User: The target is a cysteine hydrolase from Lentisphaerota, possibly a single domain: MKTALIVIDYINDIVHKDGKIPSCAEYVETNGIIKNLNCALENAREKGYLVIHVRVTFDKKYTAAGNVSPVFTKAREKNALEEGRWGTMFHEDVKVLQEEIIVSKHRISAFYNTDLEVYLRANRIERILIAGVSTNMAVELTVREAHDRDYFVEIIEDACASYNKEMHAFSIKVLSNIAKITDSGKI

The starting antibody Fv, with heavy (HC) and light (LC) chains each numbered sequentially, is: VH: EVQLVQSGAEVKKPGDSLKISCKGSGYDFTKSYIGWVRQKPGKGLEWMGIIIIKNSNTRYSPSSLGQVSISVDKSISTAYLQWSSLKASDTAMYYCARGPEPTRETSGYSPFDYWGQGTLVTVSS VL: QSVLTQPPSVSAAPGQKVTISCSGSNSNSGFYLLSWYQQLPETAPKLLIYENDKRPSGIPDRFSGSKSGTSATLGITGLQTGDEADYYCGTLYGYTIPYVFGTGTKVTVL

Structure prediction before any mutation:
Amino acid sequence: MKTALIVIDYINDIVHKDGKIPSCAEYVETNGIIKNLNCALENAREKGYLVIHVRVTFDKKYTAAGNVSPVFTKAREKNALEEGRWGTMFHEDVKVLQEEIIVSKHRISAFYNTDLEVYLRANRIERILIAGVSTNMAVELTVREAHDRDYFVEIIEDACASYNKEMHAFSIKVLSNIAKITDSGKI
Amino acid sequence: EVQLVQSGAEVKKPGDSLKISCKGSGYDFTKSYIGWVRQKPGKGLEWMGIIIIKNSNTRYSPSSLGQVSISVDKSISTAYLQWSSLKASDTAMYYCARGPEPTRETSGYSPFDYWGQGTLVTVSS
Amino acid sequence: QSVLTQPPSVSAAPGQKVTISCSGSNSNSGFYLLSWYQQLPETAPKLLIYENDKRPSGIPDRFSGSKSGTSATLGITGLQTGDEADYYCGTLYGYTIPYVFGTGTKVTVL
């Protein structure tokens, strides 16, 4: 099967201790999540899988954030997720290769109004491996949308993180009904 | 005093390999990045690529990708620019320049705040 | 794609003011915060302005930067013969957006 690895929101504002909305930073650091992600990335590259990095960004005026979302309102109030700033750079420990695809999104799902599906369909991708943060938000919504688009979906559980282990575990339990659960060592 | 000292001028022939160096001193080399900038005779500055010293991650301009290699030896605070096979069109002045690694307190845009003296590479038959 | 365009040359008499524009081909993040570099004849470039309008220590205040929309400007007041040089704008953003220098502007003191 033609396979892609999608890596969601490993950006400083979310996963770095100094980020402006570092909701996953403690989990990521204490559980070695980036090490596991880099393992999955290395294995995917060795197998010739398409690697896509996704990040949530807004312009300086937050035009796309709107006024109805609590999470995007908080991002605007904290000046978080601004494109062109350190907060939307990938975490320094994540090994992003120059030729790998970068997709910017402005909502929780990696699919919603982005070029992600263009890249997936143009490369005739049938199976999607998903890693990212947070497990219960961006990962979960992206998995659900991939399922409803008839992709074979696998979640690299040890390369996902949430606010805490309870939210992570619950999301994985729910998503196991629609996706295979795997880990970085099995990629 | 922050200094970047580059290796000396080179006269080479097409097809030769070459590795030029840039040694940093007077600052914490590992909390910075090194960029390489080319200036062909009579032309402007052309960014070639960058290396983040802490993790050795590199990024190249489209024209440099696959044409040169940027590397670092942290133990001697030295960055390198390397060709496997020089062309006559590689005749240029090559500068290294540094900047602080981006942090929360800086923008994602960092200046080249200190520059080496340049290494003239002449490639002719 | 990302091109920072500058006028090829400007000139003025000693004591006068010159301005040098820098504009991006798209108004994206690659033009968000700019630096300016001075290159005197046969020397390495020197940082003159960073983050649109900030001067490093040792740069006289007759050099100023500003940005309005998609256009940035370097101003040099009290022009001196020693200011005759090439001037470049440019930015560098982490790993993800390719960065280029501007096309360069030669300042001639008449």

Reply: All binding verdicts come from predicted interface scores, and the structures too are computed, not measured.

User: What does G to N at position 108, in HC CDR3, do?

Reply: The starting design cannot be placed reliably on the target, so the contacts of HC G108 are unknown. The variant scores below it. Its placement is also uncertain, leaving no structural explanation.

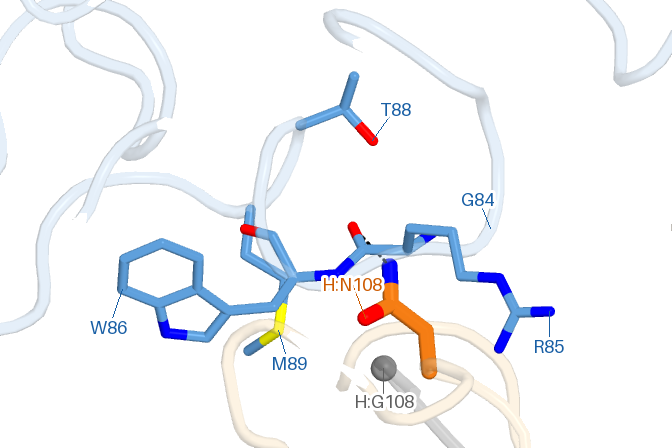
HC G to N at position 108, with the old residue gray, the new one orange and target G84, R85, W86, T88 and M89 blue. Each close-up shows one of several predicted models, with close polar atoms joined by dashes; the description keeps to bonds found in a majority of the models.

User: And E to K at position 101, in the same loop?

Reply: HC E101 likewise has no assignable contacts. This mutation is predicted to be advantageous, and the variant becomes the incumbent, the design that further mutations build on. HC K101 lies against target E92 in a salt bridge, so reversing the charge probably turns repulsion into attraction.

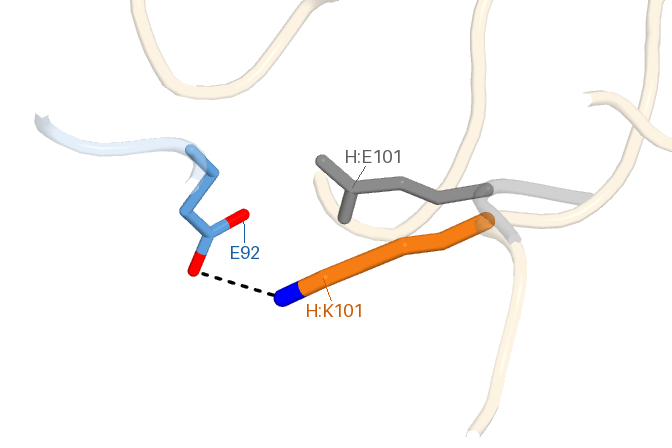
HC E to K at position 101, with target E92.

User: What about T to S at position 96, in LC CDR3?

Reply: LC T96 grazes target R55 and I102. The mutation is predicted to be tolerated, and the incumbent stays. LC S96 makes no lasting contact, suggesting that those light touches contribute little.

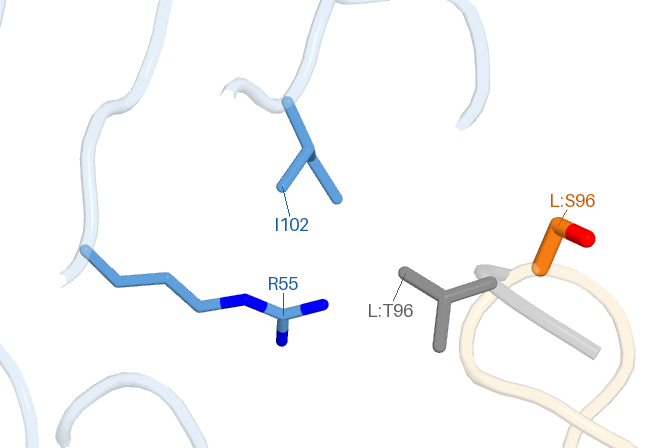
LC T to S at position 96, with target R55 and I102.

User: Next door, how does LC Y to E at position 95 fare?

Reply: LC Y95 rests against target F90, V96 and I102. Replacing it brings a predicted gain, which is carried forward. LC E95 meets R55, on a target strand, and forms a salt bridge, while HC R104 gains contact with target K20. Charge pairing seems to outweigh the ring's hydrophobic packing.

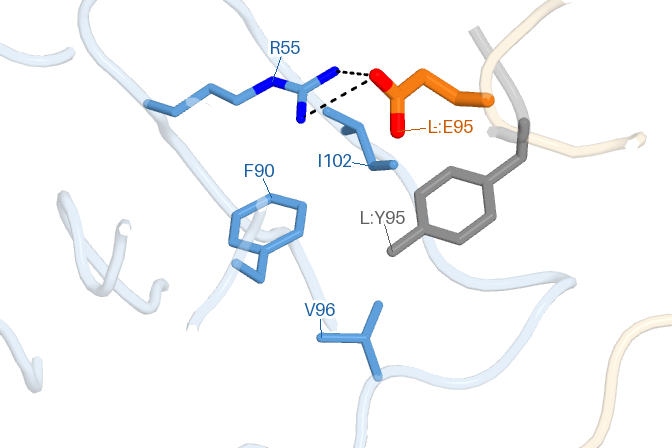
LC Y to E at position 95, with target R55, F90, V96 and I102.

User: What happens with S to D at position 107, in HC CDR3?

Reply: HC S107 hydrogen-bonds to target R85. The variant scores above the incumbent and replaces it. HC D107 sits against target R85 in a salt bridge and hydrogen-bonds to the backbone of target W86, including through its own backbone. The carboxylate likely anchors this target loop better than a neutral hydroxyl.

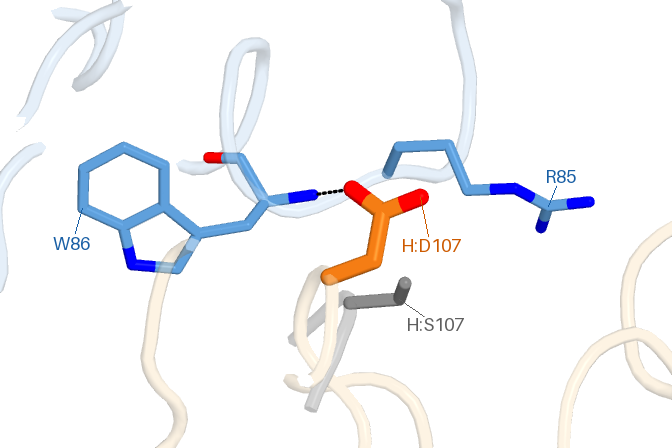
HC S to D at position 107, with target R85 and W86.

User: Suppose HC D to E at position 107 comes with LC Y to Q at position 93?

Reply: HC D107 holds target R85 and W86, while LC Y93, in CDR3, only brushes that arginine. Together the mutations give a predicted loss and are dropped. HC E107 keeps the backbone pairing with target W86 but loses the salt bridge, and LC Q93 has no stable contact. HC CDR2 loses contacts with target K95 and V96, though others form elsewhere. Glutamate may be too long here, but neither mutation's effect is isolated.

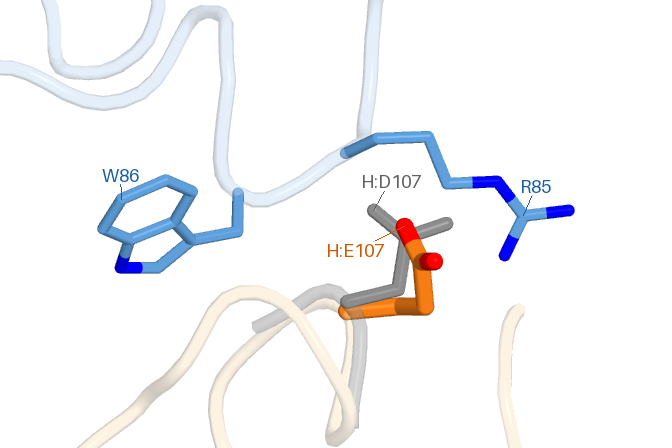
HC D to E at position 107, with target R85 and W86.

User: How about HC N to D at position 57 with LC Y to R at position 32?

Reply: HC N57, in CDR2, touches target K95 and hydrogen-bonds to the backbone of target V94 and V96. LC Y32, in CDR1, leans on target R85. The variant scores about level with the incumbent, which stays. The antibody shifts, HC D57 only skims target E92 and V94, and LC R32 puts positive charge against target R85. HC K54 loses its salt bridge to target D93. New packing elsewhere, including HC R104 against target D18, may compensate.

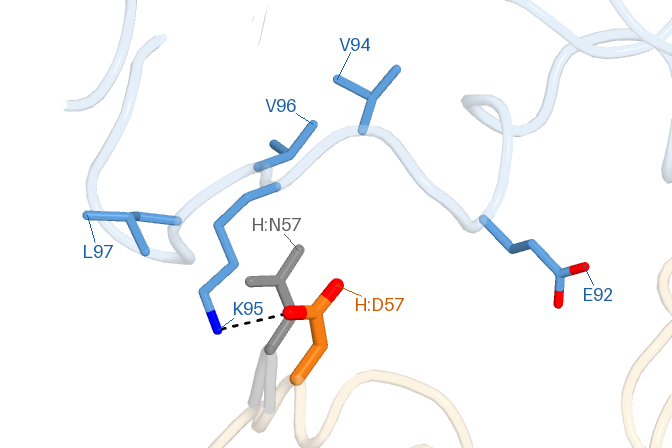
HC N to D at position 57, with target E92, V94, K95, V96 and L97.

User: And N to Y at position 55, in HC CDR2?

Reply: HC N55 hydrogen-bonds to the backbone of target E92 and V94 and contacts target K95. The mutation is predicted to be damaging and is not kept. HC Y55 lies against target D93 instead, and HC N57 and D107 each lose backbone bonding to the target. The ring probably cannot fit where the small amide reaches the backbone.

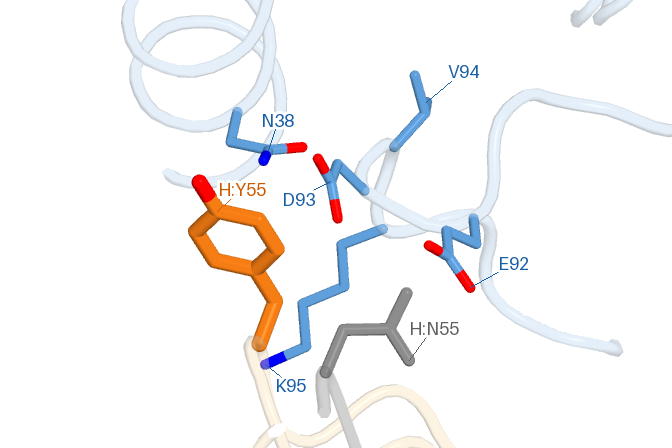
HC N to Y at position 55, with target N38 and E92 through K95.

User: What does HC D to Y at position 107 do?

Reply: HC D107 pairs with target R85 and bonds to target W86. This variant scores below the incumbent. HC Y107 still touches the arginine, but without the salt bridge or hydrogen bonds. Although HC T106 takes over the backbone pairing, that apparently cannot offset the missing charge and lost HC CDR2 contacts.

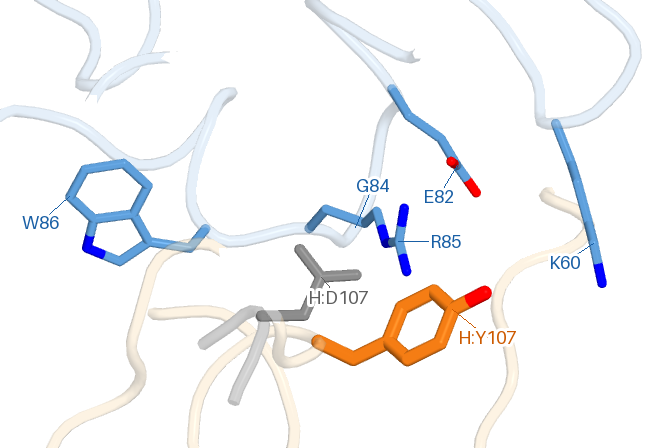
HC D to Y at position 107, with target residues including G84, R85 and W86.

User: What about R to K at position 104, in HC CDR3?

Reply: HC R104 hydrogen-bonds to the backbone of target D18 and lies against target K20 and W86. The predicted loss is large, so arginine stays. HC K104 touches target D18 and W86 but loses the hydrogen bond and target K20, and HC CDR2 loosens too. Charge alone seems insufficient: arginine's flat guanidinium group probably allows packing and bonding at once.

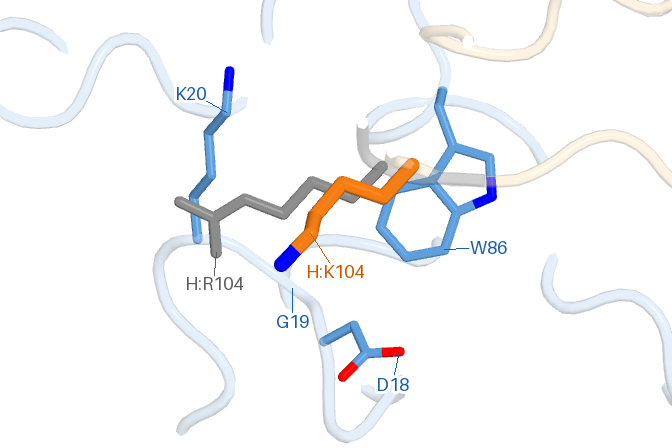
HC R to K at position 104, with target D18, G19, K20 and W86.

User: And HC D to T at position 107?

Reply: HC D107 engages target R85 and W86, as before. Threonine scores far below the incumbent. HC T107 hardly reaches the arginine, and HC N55 and N57 let go of target K95. A neutral, branched side chain likely removes the charge anchor and may distort the loop.

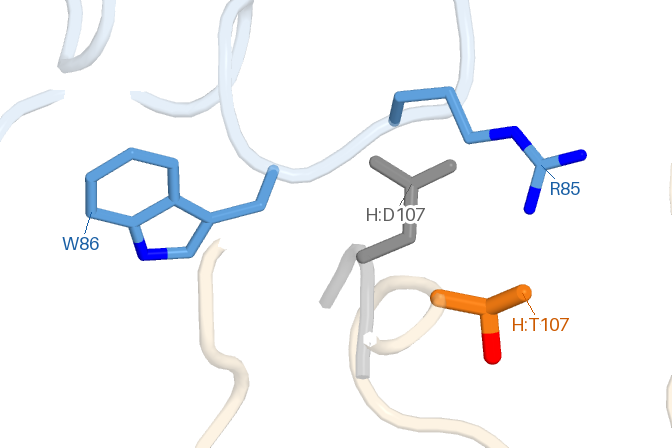
HC D to T at position 107, with target R85 and W86.

User: What comes of HC G to K at position 99 with LC G to K at position 94?

Reply: Both sit in CDR3 loops, where HC G99 has no persistent target contact and LC G94 just brushes target M89. The pair is predicted to be advantageous and joins the incumbent. Neither lysine touches the target consistently, and some contacts disappear, including the backbone pairing of HC D107 with target W86. The contacts do not explain the gain, and neither mutation can be credited alone.

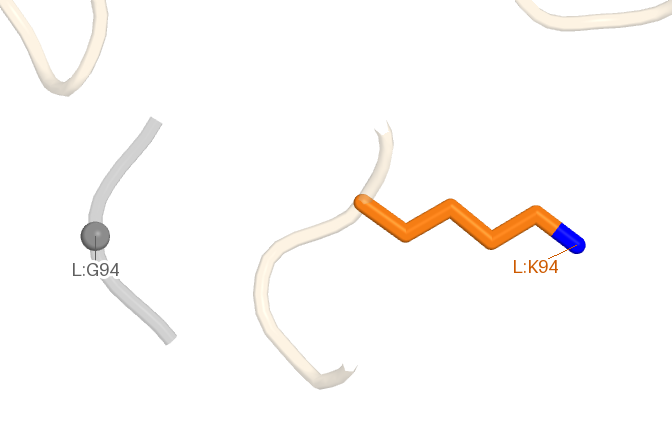
LC G to K at position 94, with the old binder overlaid on the new pose and no target residue near enough to draw.

User: How does T to V at position 103, in HC CDR3, fare?

Reply: HC T103 lightly touches target W86. The prediction is essentially unchanged, so the incumbent stands. HC V103 touches it just as lightly, while other contacts come and go. The hydroxyl appears dispensable.

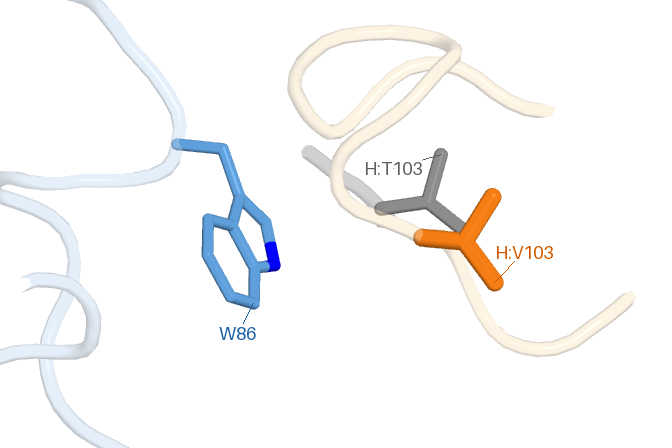
HC T to V at position 103, with target W86.

User: With both new lysines present, what does HC D to T at position 107 do?

Reply: HC D107 still bridges to target R85 and bonds to the backbone of target W86. Again the predicted loss is large, and aspartate stays. HC T107 only grazes target G84, R85 and W86, and HC R104 loses target D18 and K20. This suggests that aspartate also helps position the rest of its loop.

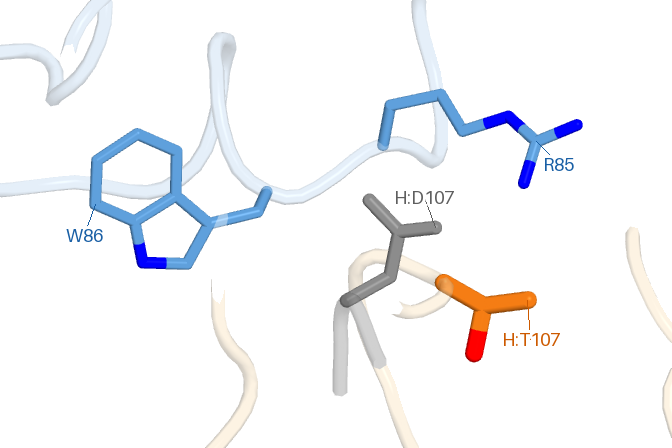
HC D to T at position 107, with target R85 and W86.

User: And LC T to I at position 96?

Reply: LC T96 now has no regular target contact. Isoleucine is predicted to be tolerated, without displacing the incumbent. LC I96 reaches target M89, but this hydrophobic contact apparently adds little, in keeping with serine's neutral result.

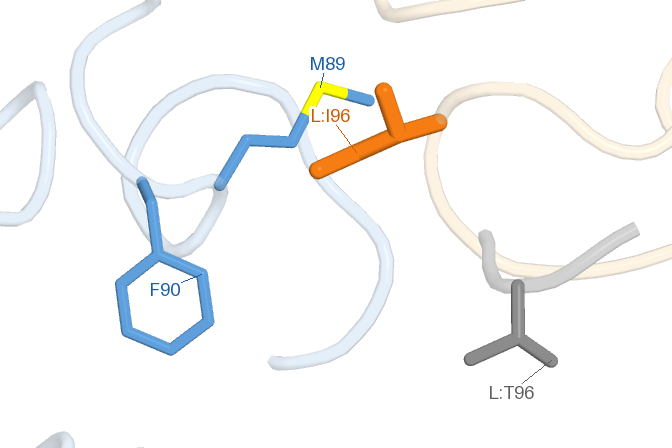
LC T to I at position 96, with target M89 and F90 and the old binder overlaid on the new pose.

User: Which design comes out best overall?

Reply: The incumbent carrying HC K99, K101 and D107 with LC K94 and E95. It scores far above the start, and its interface is predicted with confidence: VH: EVQLVQSGAEVKKPGDSLKISCKGSGYDFTKSYIGWVRQKPGKGLEWMGIIIIKNSNTRYSPSSLGQVSISVDKSISTAYLQWSSLKASDTAMYYCARKPKPTRETDGYSPFDYWGQGTLVTVSS VL: QSVLTQPPSVSAAPGQKVTISCSGSNSNSGFYLLSWYQQLPETAPKLLIYENDKRPSGIPDRFSGSKSGTSATLGITGLQTGDEADYYCGTLYKETIPYVFGTGTKVTVL

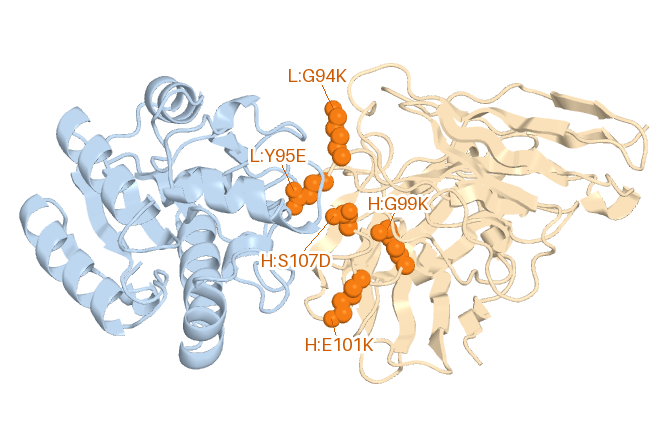
The final complex, with the target pale blue, the binder pale orange and side chains that differ from the start as orange spheres.

User: What does this target want from a binder?

Reply: The predictions favor matched charges and backbone hydrogen bonds across a site made mostly of loops. They favor lysine at HC 101 for target E92, glutamate at LC 95 for target R55, aspartate at HC 107 for target R85 and W86, and arginine at HC 104 for target D18, K20 and W86.

In the modelled interface, HC K54 also pairs with target D93, and HC P102 rests on target M89. HC N55, N57 and R59 bond to the target backbone, and the backbone of HC Y60 bonds to target Q98.

The predictions argue against serine, threonine or tyrosine at HC 107, and possibly glutamate, seen only alongside another mutation. They also disfavor lysine at HC 104 and a bulky ring at HC 55. HC 103 and LC 96 accept modest changes, but extra hydrophobicity there brings no predicted gain.